Minibinder variants against a cyanobacterial MerR family regulator

The binder covers two helices of its target, a MerR family transcriptional regulator from Cyanobacteriota, and the short loop that joins them. Much of this surface is leucine, methionine, valine, isoleucine and alanine, with polar and charged residues among them. The binder is an 81-residue minibinder with four helices.

Target sequence: MSFSLSKTVVSPTGDQLYTFEYAASIAETSITVIEVYVKLGIIEPIGDLLHSCEIARIAQIQRLRQDLGLNLVGAAMVLDMAQEIAQLRAQLKAHQSRPEDGAHPRRTDAL

Starting binder: PELLSVEVADEGFDILLGIIDGRVPNPRKAVIKFVKKNGLKLSPEDRFFYFFFDDDSDASEEEKIALSFFDSRFFFSYFLN

All structures and changes in binding here come from computation, not measurement. Each candidate is made from the running best, initially the starting binder, and every mutation is in the binder.

When it comes to L17Y with S57T, predicted binding stays about where it was. In helix 1, L17 rests on target A86. Tyrosine also reaches target A82 and R89 and hydrogen bonds to the A86 backbone, while T57, in a loop, bonds to the backbone of target G69. Binder F13 loses contact with target A82 and A86, which may cancel these gains. Neither mutation is kept.

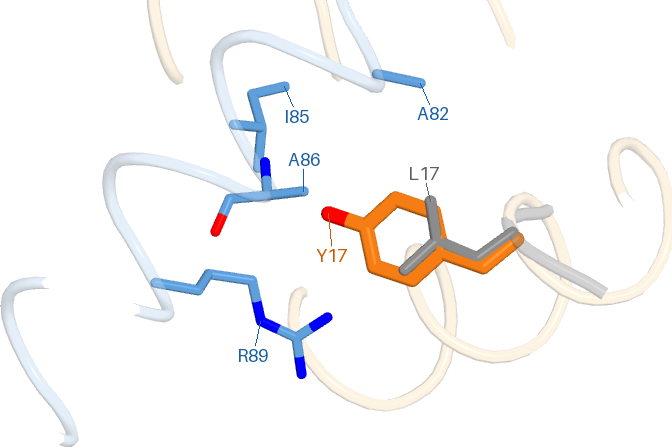
L17Y, with the old side chain in gray, the new one in orange, and target A82, I85, A86 and R89 in blue. Throughout, dashed lines are the polar contacts of just the one model drawn; the text goes by what most predictions agree on, which may be fewer bonds.

In the next candidate, I20E is predicted to make the binder far less sticky. I20, in helix 1, lies against target Q60, L64 and L79, and its backbone hydrogen bonds to target R63. With glutamate, the binder cannot be placed reliably on the target. A carboxylate on a fairly short side chain probably sits poorly beside the two leucines. I20 stays.

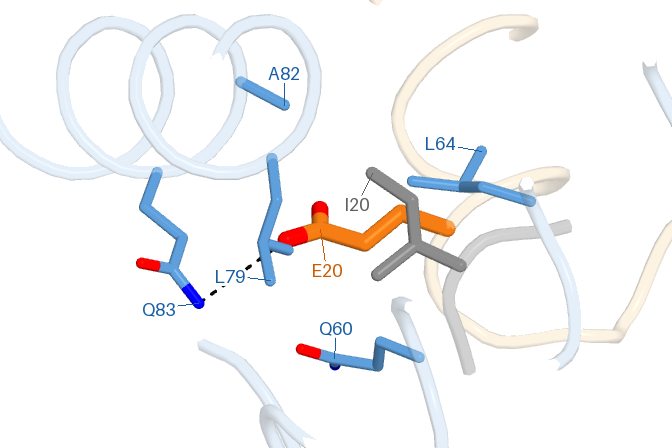
I20E beside target Q60, L64, L79, A82 and Q83.

Relative to the running best, D71L makes the modelled interaction stronger. D71, in helix 4, only grazes target L70 and V78, whereas leucine settles against both. The gain likely comes from replacing a charge with a nonpolar side chain that can cover this hydrophobic patch. D71L is carried forward.

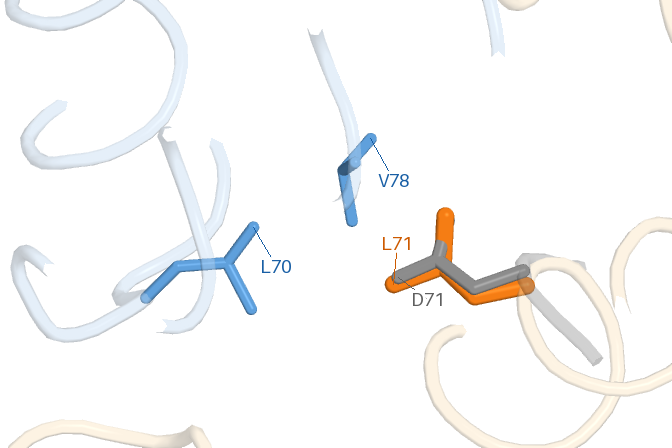
D71L beside target L70 and V78.

With P27R and F53S, predicted binding gets far worse. P27, in helix 2, leans on target D67, but arginine finds no lasting partner despite the acid nearby. The binder's loop residue F53 covers target G69 and L70, and serine offers only a backbone hydrogen bond to G69. Binder F52 also loses its bonds to target N71 as its neighbours form new ones. Either mutation could be responsible, and both are dropped.

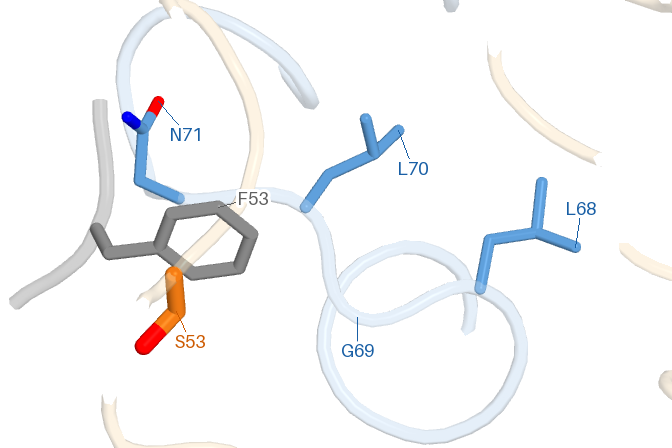
F53S beside target L68, G69, L70 and N71.

Together, I20W, P27K and D54S render the binder far less sticky in the prediction. The original residues touch the target's L64 and L79 patch, its D67, and its G69 and N71, respectively. Tryptophan may be too bulky for its site, but there is no dependable structure of this complex to show the cause. None is kept.

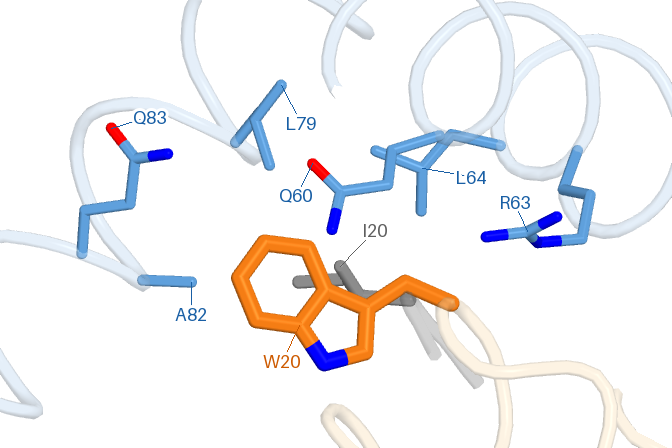
I20W beside target Q60, R63, L64, L79, A82 and Q83.

Against the running best, D10Q, F52S and F53G make the computed interaction far weaker. Q10 gives up a salt bridge to target R89. S52, in helix 3, keeps a backbone bond to target N71 but lacks the ring that covered target V73, G74 and M77, and G53 makes no stable contact. Removing two adjacent nonpolar side chains plausibly loosens the grip around the target's loop, though the salt bridge may matter too. The candidate is set aside.

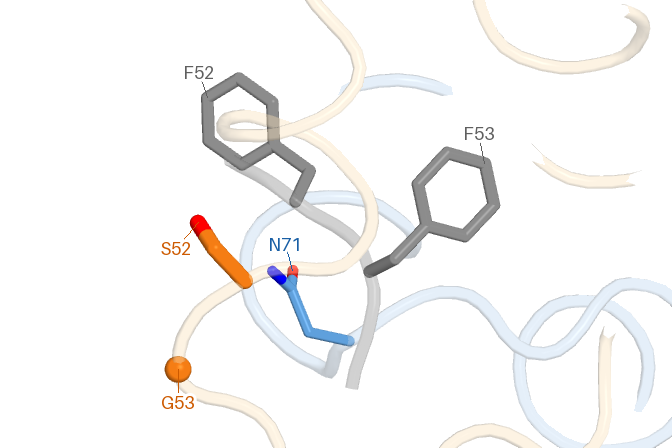
F52S and F53G near target N71, with the old binder laid onto the new pose.

When it comes to I20L with P27T, predicted binding gets worse. L20 keeps the same partners as isoleucine, and T27 adds a hydrogen bond to target D67 and contact with target L68. Nearby, however, binder I19 comes off target L68, and binder R28 loses its bond to target Q66 and its packing against D67. These indirect losses may outweigh the gains, and neither mutation is kept.

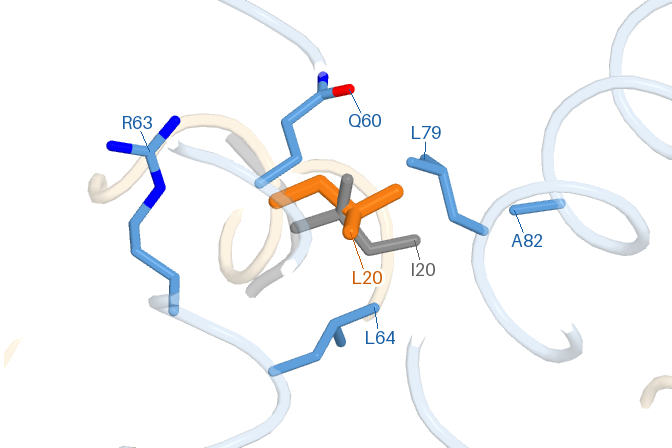
I20L beside target Q60, R63, L64, L79 and A82.

R28T with F53W is expected to leave the binder far less sticky. From helix 2, R28 hydrogen bonds to the backbone of target Q66 and D67, while the much shorter threonine hardly reaches the target. W53 still covers target G69 and L70 and adds L68, though binder D54 slips off target N71. The lost arginine bonds are a plausible cause, but the larger ring may contribute. Both are dropped.

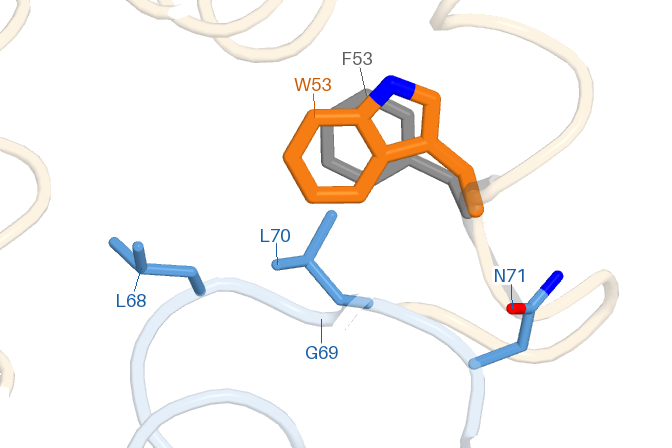
F53W beside target L68, G69, L70 and N71.

Relative to the running best, F49D and F53Y weaken the predicted interaction. F49, in helix 3, lies on target M77, and aspartate loses that contact. Y53 only brushes the loop that phenylalanine covered. Both mutations add polarity where the binder made nonpolar contacts, which may explain the decline. The running best stands.

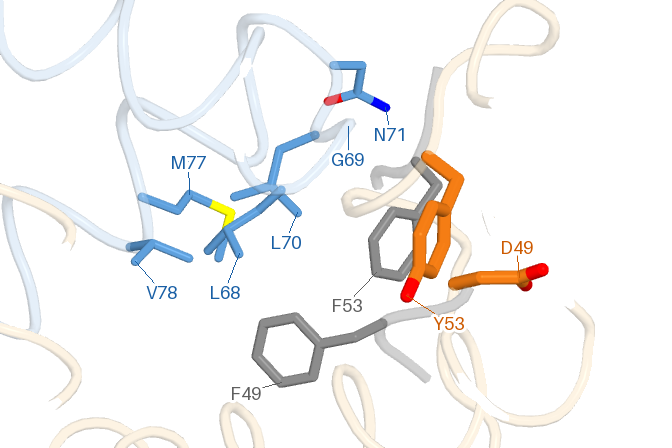
F53Y and F49D beside target L68, G69, L70, N71, M77 and V78.

With Y78M, computed binding stays roughly level. Y78, in helix 4, hydrogen bonds to target E84 and lies against E84, I85 and L88. Methionine retains only the I85 contact, suggesting that the others add little. Y78 stays.

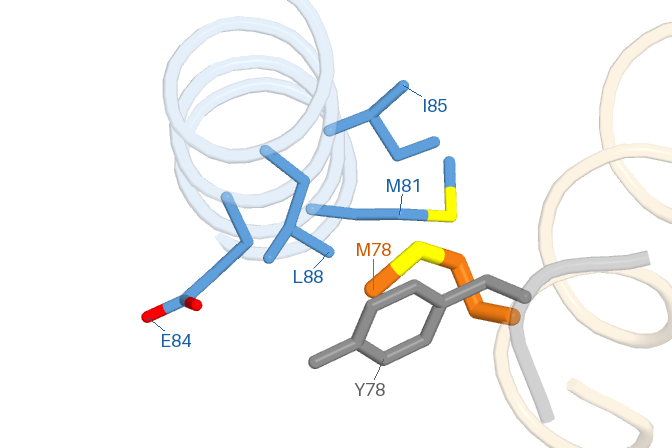
Y78M beside target M81, E84, I85 and L88.

In the next candidate, G22L, F53V and F75L render the binder far less sticky in the model. L22, in a loop, gains contact with target R63, and L75 meets target M81 as phenylalanine did. The short, branched V53 only skims the target's loop, and binder R28 and F52 lose bonds to target Q66 and N71, respectively. Poorer coverage of the loop is a likely cause, though valine is not tested alone. None is carried forward.

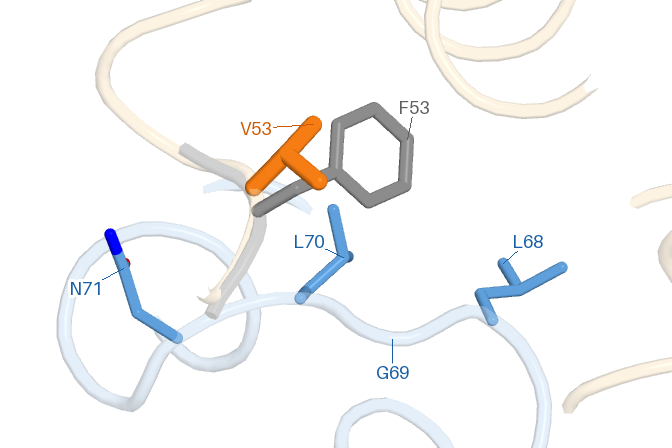
F53V beside target L68, G69, L70 and N71.

Compared with the running best, I20K and F69I make the predicted interaction stronger. K20 keeps the backbone bond to target R63 and the contact with L79, but trades target Q60 and L64 for A82 and Q83. Lysine's long carbon chain may let it pack while keeping its charge exposed, as glutamate perhaps cannot. Binder position 69 has no stable target contact before or after, and the contacts do not settle which mutation helps. Both are carried forward.

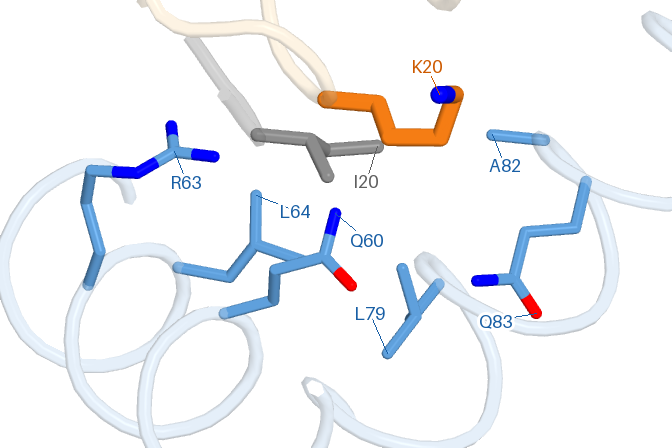
I20K beside target Q60, R63, L64, L79, A82 and Q83.

When it comes to K20I, L67I and F74V, predicted binding gets better. The restored I20 returns to target Q60 and L64, and binder F13 regains target A82 and A86. In helix 4, I67 touches target L68 as leucine did, and position 74 goes from grazing target M81 to grazing I85. Helix 1 may fit better, but the credit cannot be divided among the three. This candidate becomes the running best.

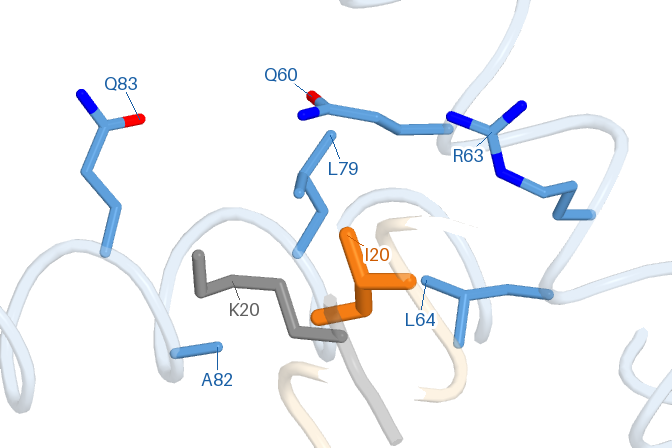
K20I beside target Q60, R63, L64, L79, A82 and Q83.

D14Y is predicted to leave the binder about as sticky as before. D14, in helix 1, forms a salt bridge with target R89, while tyrosine hydrogen bonds to that arginine and lies against it. One way of holding it seems to substitute for the other. D14 stays.

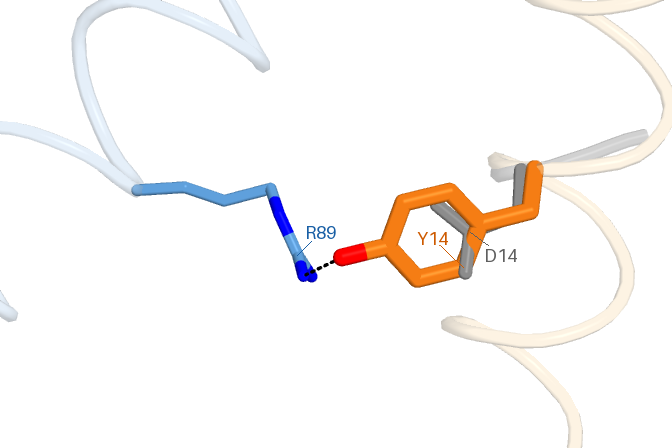
D14Y beside target R89.

Relative to the running best, F52L and F53L make the modelled interaction neither clearly stronger nor weaker. L52 loses target M77 and V78 but keeps G74 and the backbone bonds to N71. L53 loses target G69 but still covers L70. Leucines appear to preserve enough of the hold on this loop, perhaps helped by binder F48 meeting target M77. The phenylalanines stay.

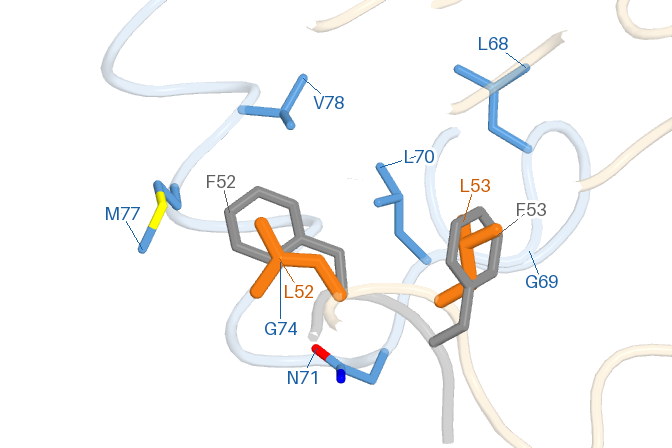
F52L and F53L beside target L68 to N71, G74, M77 and V78.

With F13L, F52L and F53L, predicted binding stays about where it was. The leucines at 52 and 53 behave as in the previous candidate. F13 spans target A82, I85, A86 and R89, whereas L13 reaches only I85 and R89. Binder L16 and L17 take over the two alanines, which may compensate. The running best is unchanged.

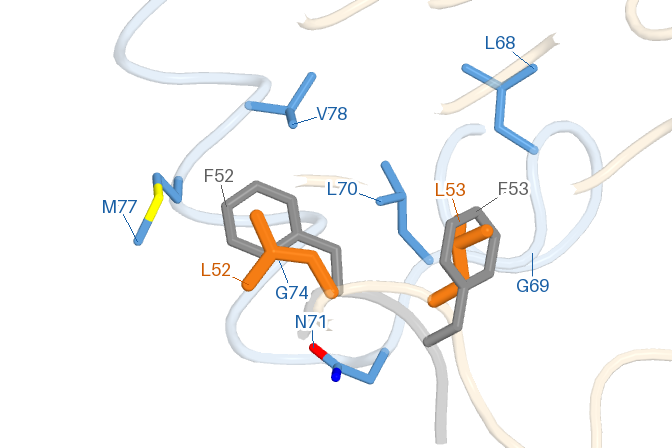
F52L and F53L in the candidate that also carries F13L, beside target L68 to N71, G74, M77 and V78.

Together, I20V, A59L and Y78F leave the binder's predicted stickiness much the same. V20 keeps target Q60, R63 and L64 but falls short of L79. In the binder's loop, L59 rests on target L68 and G69, where alanine hardly reached, and F78 keeps tyrosine's contacts with target I85 and R89. Small gains and losses may balance, and none of the three is kept.

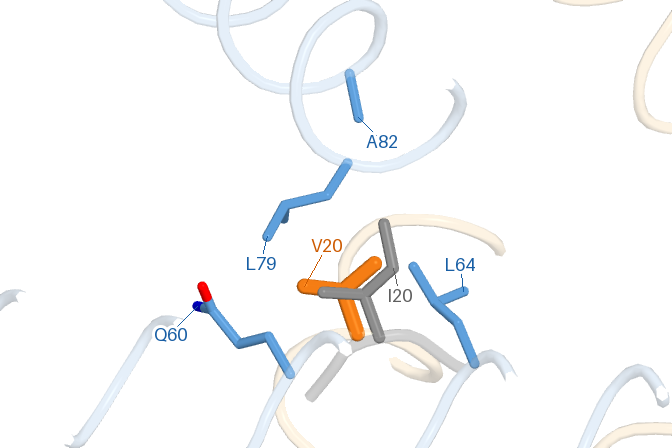
I20V beside target Q60, L64, L79 and A82.

The best design overall carries L67I, F69I, D71L and F74V, with isoleucine back at position 20. It is predicted to bind far better than the starting binder, and its interface is modelled with confidence.

Final binder: PELLSVEVADEGFDILLGIIDGRVPNPRKAVIKFVKKNGLKLSPEDRFFYFFFDDDSDASEEEKIAISIFLSRVFFSYFLN

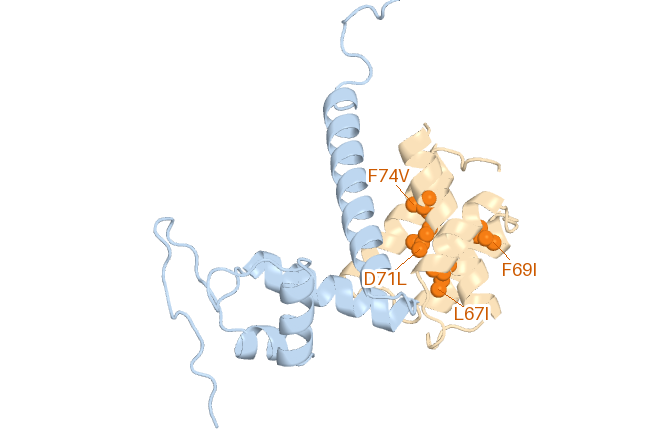
The whole final complex, with the target in pale blue, the binder in pale orange and the side chains that differ from the start as orange spheres.

Against this target, the predictions favor nonpolar coverage of both helices, with hydrogen bonds along the connecting loop. Binder F13, L16, L71, F75, Y78 and F79 cover the target helix from V78 to R89, and I20 sits against target L64 and L79. Leucine in place of aspartate at binder position 71, facing target V78, is the one gain traced to a single mutation. Around the loop, binder R28 bonds to the backbone of target Q66 and D67, the backbone of binder F51 and F52 holds target N71, and binder F53 covers target G69 and L70.

In the binder, the predictions favor phenylalanine or leucine at 52 and 53, proline at 27 and arginine at 28. Every candidate with serine, glycine, valine, tyrosine or tryptophan at 53, or a replacement at 27 or 28, fares worse, though each carries other mutations too. Position 20 suits isoleucine and accepts valine or lysine in the combinations tried. Glutamate there is to be avoided, and tryptophan and leucine are suspect. Positions 14, 17 and 78, facing the end of the target helix near R89, tolerate the substitutions tried without any predicted gain in binding.